Fitting a nanobody to a DUF4258 domain-containing protein

The site on this DUF4258 domain-containing protein posed a problem of mixed chemistry. Its strands carried aliphatic side chains alongside glutamate and histidine, while a loop presented aspartate, arginine, proline and tyrosine in a row. Covering nonpolar surface is generally favorable, but stripping water from nearby charges is costly unless they find new partners.

The target sequence was: MAVLKKIHEFGKRNRIEFTHHARLRMYKRGISAEDIRECLLKGRIVESHPNDRPYPSYLLFLEDKYLYTVCAVAETKIYIITAYYP

The starting nanobody was: QVKLEESGGGLVQAGRSLRLSCAASEHLDDLNSIGWFRQAPGKERESVAVIMPAIDKTSYADSVKGRFTISRDNAKKTLYLQMNSLKPEDTAVYYCAAKGFERLSSYSWGQGTQVTVSS

This is the structural model for those sequences.
Amino acid sequence: MAVLKKIHEFGKRNRIEFTHHARLRMYKRGISAEDIRECLLKGRIVESHPNDRPYPSYLLFLEDKYLYTVCAVAETKIYIITAYYP
Amino acid sequence: QVKLEESGGGLVQAGRSLRLSCAASEHLDDLNSIGWFRQAPGKERESVAVIMPAIDKTSYADSVKGRFTISRDNAKKTLYLQMNSLKPEDTAVYYCAAKGFERLSSYSWGQGTQVTVSS
């Protein structure tokens, strides 16, 4: 899947922008920036919304940490919208 | 769930303008995205203009670029669509729709407001 490869590359190159909302939720939920990066590198896509505007959005799941990450994939970076445990 | 109510539709002559309003039950900054969609008779619903408040990014359909402007008043929890240089092709039911942060897979929709552009 081309988008998963793109997400992996943004994670590898640290082309990640955390929204204010995401940072607040991560703080409250005990989720680190490293947890998010791991989810981008090793997680699987569990929901795809390629027609979302302004940018396509995806829900990723990292099984090892039971972590969900919601992201929007722009041309040159990935925006972290929120993250949570089930 | 956020509740959304559109207003400002009507019958308007081609070349003229309308402004649509969408009243939201939540502060707009608490939404992942909010925007305007439209559905013409016999056609599928399409996005018109959508904003992601958290990153201050906006997208427009190619067919409305340069003519339509999305804007917001956070104090009034209201989203606007200024529609200039209206064409008969803009005739549709216009919907306000939003996604929250925790339910990526579903939009909350308003009831819609009819816009009819006569030639």
């Amino acid at each position: 899947m081309a988008v998963l490869k793109k997400i992996h590359e943004f994670g590898k190159r640290n082309r990640i922008e955390f929204t204010h909302h995401a940072r607040l939720r991560m703080y409250k939920r005990g989720i680190s920036a490293e947890d998010i990066r791991e989810c981008l590198l090793k997680g699987r896509i569990v929901e795809s919304h390629p027609n979302d505007r302004p940018y396509p959005s995806y829900l990723l799941f990292l099984e090892d940490k039971y972590l969900y990450t919601v992201c929007a994939v722009a041309e040159t970076k990935i925006y972290i919208i929120t993250a949570y445990y089930p | 769930q956020v509740k959304l109510e559109e207003s400002g539709g009507g019958l308007v002559q081609a070349g003229r303008s309308l402004r649509l309003s969408c009243a939201a039950s939540e502060h707009l900054d608490d939404l992942n995205s909010i925007g305007w969609f439209r559905q013409a008779p016999g056609k599928e619903r399409e996005s018109v203009a959508v904003i992601m408040p958290a990153i201050d990014k906006t997208s427009y359909a190619d067919s409305v670029k340069g003519r339509f402007t999305i804007s917001r008043d956070n104090a009034k929890k209201t989203l606007y669509l200024q529609m200039n240089s209206l064409k008969p092709e803009d005739t549709a039911v216009y919907y306000c729709a939003a996604k929250g942060f925790e339910r990526l897979s579903s939009y909350s929709w308003g009831q819609g407001t009819q816009v009819t552009v006569s030639s």

Numbering runs sequentially along each chain, without an antibody scheme. All structures and mutation effects came from computational prediction, not measurement. Each candidate was made from, and compared with, the best design so far, called the parent.

My read on S105A was that it probably made no real difference to predicted affinity. The serine, in CDR3, only grazed target E47 and H49, and alanine kept no lasting contact, so the hydroxyl apparently contributed little. The starting design remained the parent.

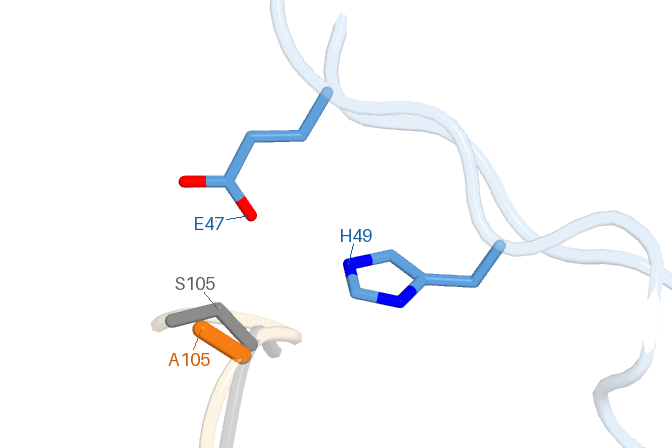
S105A beside target E47 and H49, with the old side chain in gray, the new one in orange and target residues in blue. The close-ups each come from a single predicted structure, whose polar contacts are dashed; some don't hold up in repeat predictions, and the text doesn't count them.

F101L+L104N was flagged for a possible gain in predicted affinity. In CDR3, F101 had rested on target H21 and I81, whereas leucine met I81 and T82. Binder L104 had covered target H49, S57, Y58, L59 and V70, and asparagine instead made a backbone hydrogen bond to target E47. CDR1 also engaged, with hydrogen bonds from D29 to target H21 and from N32 to target D52, plus a salt bridge from D30 to target R25. These may have outweighed the loss of binder M52's contact with target I81 and binder E102's bridge to target R29. Both mutations were carried forward, though neither could be credited alone.

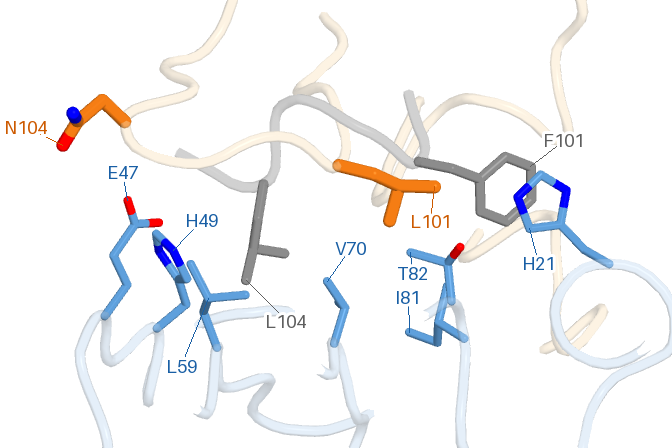
F101L+L104N with target H21, E47, H49, L59, V70, I81 and T82.

The M52E+L101Y+R103Y change seemed to hurt predicted binding badly. In the parent, CDR2's M52 lay against target R53, P54, Y55 and A72. In CDR3, L101 met target I81 and T82, while R103 leaned on target E47, L59 and Y68 and hydrogen-bonded to Y68 and Y84. The candidate could not be placed reliably, so there were no new contacts to interpret.

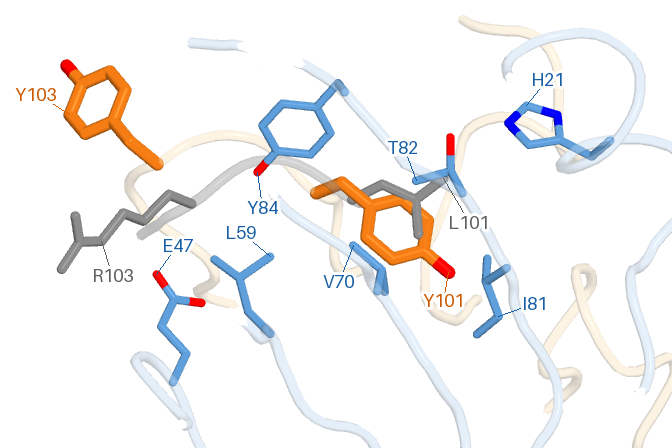
R103Y+L101Y laid onto the parent's pose, near target H21, E47, L59, I81, T82 and Y84.

The computed outcome of A54F was a greatly destabilized complex. This CDR2 alanine had brushed target T19, H21 and I81. Phenylalanine settled against target T19, but the binder shifted and lost all three polar links from CDR1. The ring was probably hard to accommodate in this parent's arrangement.

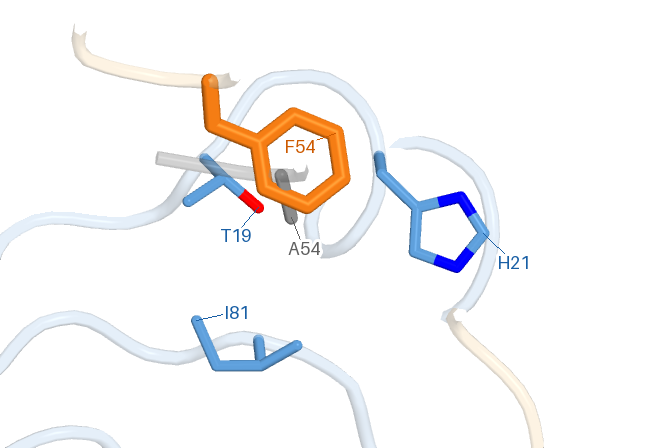
A54F with target T19, H21 and I81.

Should S33L be made, the prediction ran, recognition of the target would deteriorate sharply. The CDR1 serine had skimmed target D52 and R53, and leucine pressed on that aspartate. Binder A54 gained packing, but N32 lost its hydrogen bond, and M52 and K57 each lost a contact with the target loop. I suspect that covering a carboxylate with hydrocarbon while removing its partner was expensive.

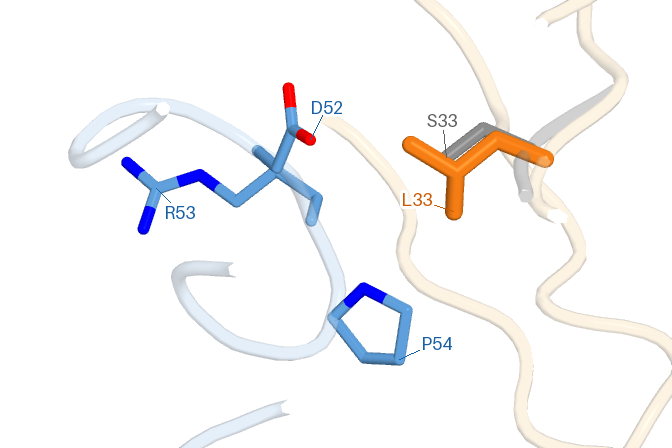
S33L with target D52, R53 and P54.

With S59T, the binder was predicted to hold the target far less avidly. Serine and threonine at this CDR2 position both sat against target R53 and P54, so the local contacts did not explain it. Elsewhere, binder A54 gained target T19 while the three CDR1 links disappeared, suggesting that one extra methyl group disturbed the seating of the interface.

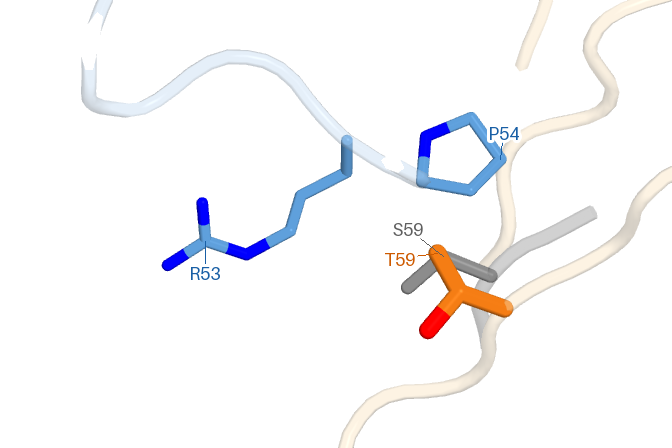
S59T with target R53 and P54.

I read N104D as a probable loss in predicted affinity. Aspartate kept the backbone hydrogen bond that asparagine had made to target E47, but put a negative charge close to that glutamate. Since the two side chains are nearly the same shape, repulsion was the likely cause.

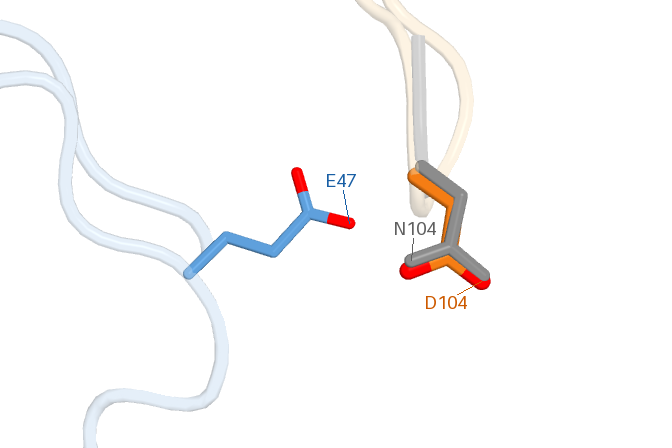
N104D with target E47.

The flag on A54L+L101F was for a large loss in predicted affinity. Binder L54 reached target H21 and I81 more fully than alanine had, and binder F101 added target V70 to leucine's contacts. However, binder D29 and N32 lost their hydrogen bonds, and M52 left target R53. Added bulk may have bought local packing at the expense of the wider fit. The parent still carried only F101L+L104N.

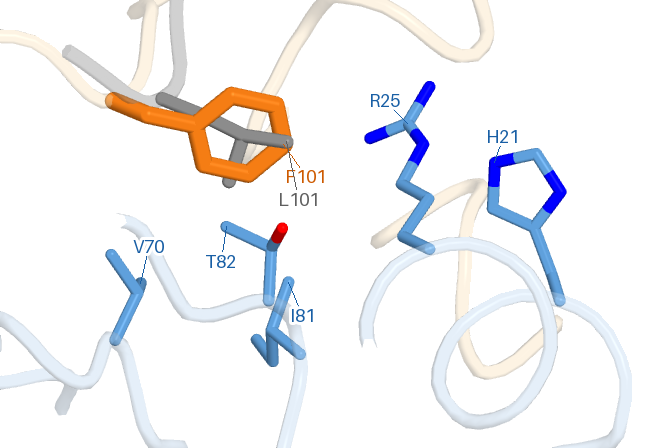
L101F with target H21, R25, V70, I81 and T82.

The N32L change seemed to help modelled binding. This CDR1 position gave up its hydrogen bond to target D52 and lay against target I81 instead. Binder A54 also closed onto target T19 and I81, although M52 lost target R53. A hydrogen bond must compete with water, so enclosing the nonpolar isoleucine was plausibly worth more. This candidate became the parent.

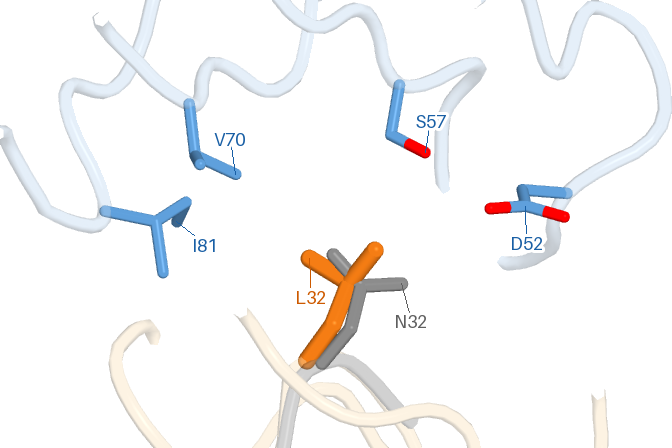
N32L with target D52, S57, V70 and I81.

For V50D+L101W, the predicted outcome was a much less stable complex. In CDR2, aspartate lay against target R53 as valine had, without forming a salt bridge. Tryptophan kept target T82 and reached V70 and Y84, but left I81, while binder M52 regained target R53. An uncompensated charge, an oversized ring or both could have been responsible.

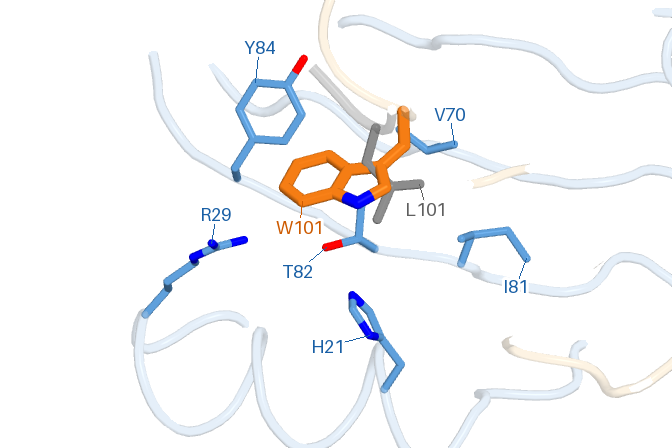
L101W with target H21, R29, V70, I81, T82 and Y84.

Were V50E+S59E+L101V+R103T made, recognition would be expected to deteriorate severely. Binder E50 loosened valine's contact with target R53, and E59 touched that arginine as well as target P54, but neither made a salt bridge. Valine at binder position 101 lost target I81, and threonine at 103 gave up arginine's hold on target L59 and Y68. Binder E102 recovered its bridge to target R29, but N104 lost its backbone bond. The shorter CDR3 side chains may have surrendered too much packing.

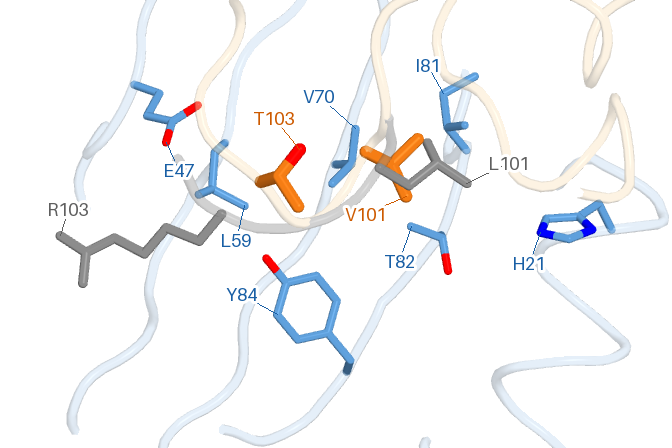
L101V+R103T with target H21, E47, L59, V70, I81, T82 and Y84.

With L28I+D30S+A54F, the prediction was that the binder might well bind more avidly. In CDR1, position 28 had no lasting contact before or after, and D30S removed the bridge to target R25. Binder F54 now lay on target H21 and I81, where alanine had met T19 and I81. Binder S33 and M52 engaged target R53, R103 traded its hydrogen bond to target Y68 for a bridge to target E47, and L101 lost its packing. Since A54F alone had fared so poorly, its effect appeared to depend on context, perhaps the inherited L32 or the released D30 bridge. All three mutations were kept.

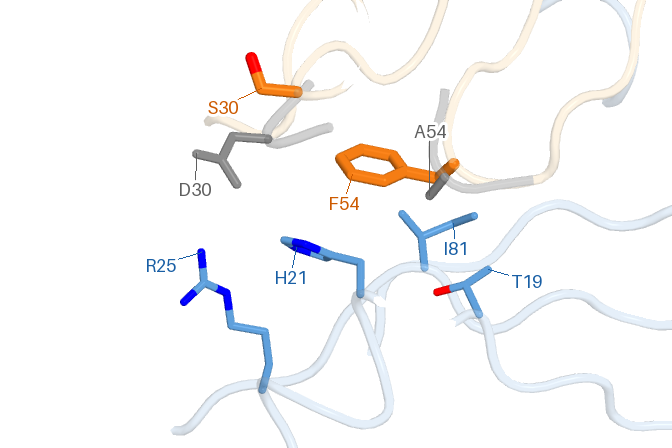
A54F+D30S with target T19, H21, R25 and I81.

My read on L31F+G100T+E102R+N104L was a probable gain in predicted affinity. Binder positions 31, 100 and 102 made no persistent target contact in either form. The restored L104 replaced asparagine's backbone bond to target E47 with one to H49, and covered target V70. Binder L101 settled onto target H21, I81 and T82, although S33 and M52 let go of target R53 and K99 lost a hydrogen bond to target H49. Better nonpolar packing by CDR3 was a reasonable explanation, but the noncontacting mutations could have shaped the loops. All four entered the parent.

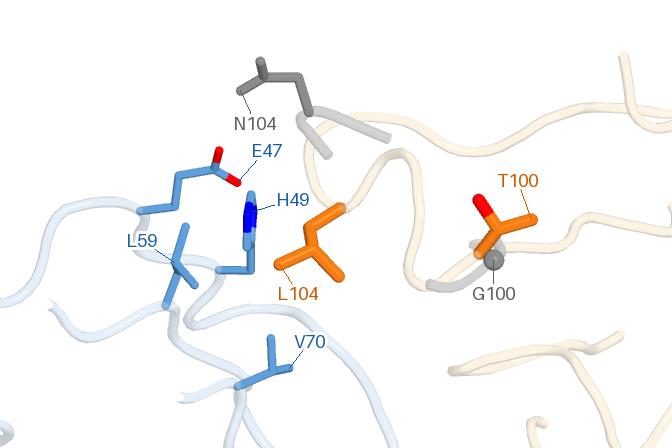
N104L+G100T with target E47, H49, L59 and V70, the old binder laid onto the new pose.

T58R+S105N was flagged as possibly neutral for predicted affinity. Before and after, CDR2 position 58 only grazed target P54, and binder position 105 only grazed target E47 and H49. Both apparently tolerated these polar replacements, and the parent was retained.

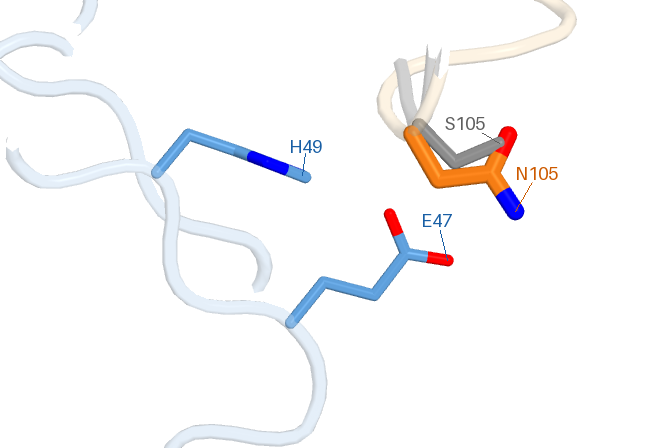
S105N with target E47 and H49.

The S59T+S105I change seemed to hurt greatly in the prediction. Threonine added target R53 to serine's contact with P54. Isoleucine turned a glancing approach to target E47 and H49 into packing, with a backbone bond to E47, and binder K99 gained contacts too. These additions did not explain the loss, though S59T had already been damaging alone.

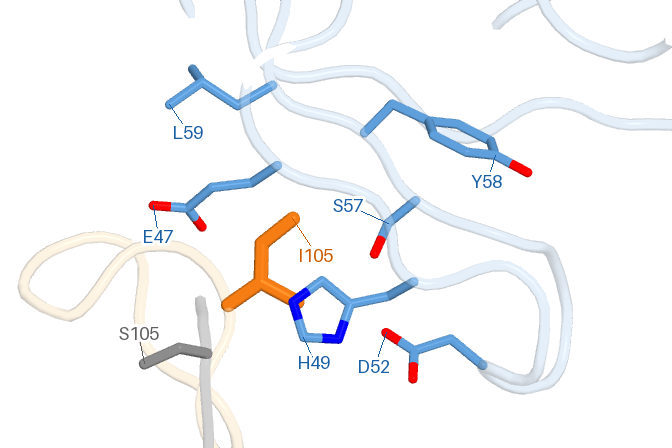
S105I with target E47, H49, D52, S57, Y58 and L59.

The modelled outcome of L32A+S33N+S59N+Y107V was a destabilized complex. Binder N33 gained a hydrogen bond to the backbone of target R53, and N59 added packing on that arginine. However, binder A32 no longer reached target I81, and V107 in CDR3 lost tyrosine's light touch on target D52. Losing the leucine was a plausible cause, though it was not isolated. The parent stood.

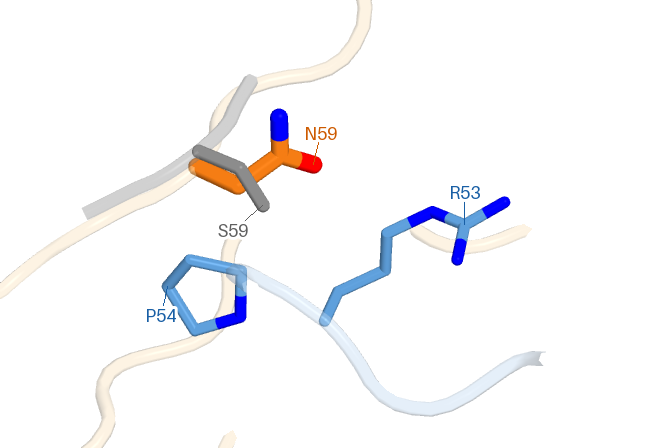
S59N with target R53 and P54.

The best design was therefore the one completed by L31F+G100T+E102R+N104L. It was predicted to bind far better than the start, with a confidently modelled interface.

Its sequence was: QVKLEESGGGLVQAGRSLRLSCAASEHIDSFLSIGWFRQAPGKERESVAVIMPFIDKTSYADSVKGRFTISRDNAKKTLYLQMNSLKPEDTAVYYCAAKTLRRLSSYSWGQGTQVTVSS

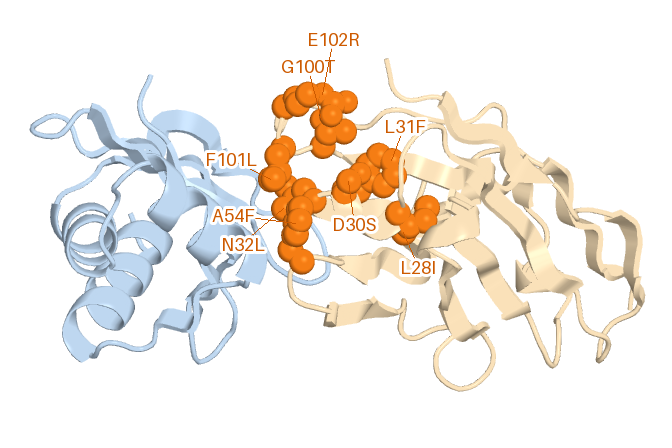
The whole final complex, with the target in pale blue, the binder in pale orange and side chains that differ from the start as orange spheres.

The predictions favored a nonpolar cluster around target I81, built from binder L32, F54 and L101, with the latter two also covering target H21. Only L32 was shown to help by itself, and F54 suited only the later background. Binder L104 added target V70 and a backbone bond to target H49. Along the target loop from R53 to Y55, the binder retained nonpolar V50, M52 and I55, long K57 and small S59, while its positive K99 paired with target D52.

The predictions disfavored an acid at binder position 104, leucine at 33 and threonine at 59. Acids at 50 and 52, and replacements for L101, also fared poorly, though only in combinations. Extra contacts were no guarantee of improvement, and the favored designs had hydrophobic side chains that fitted together over the target's strands.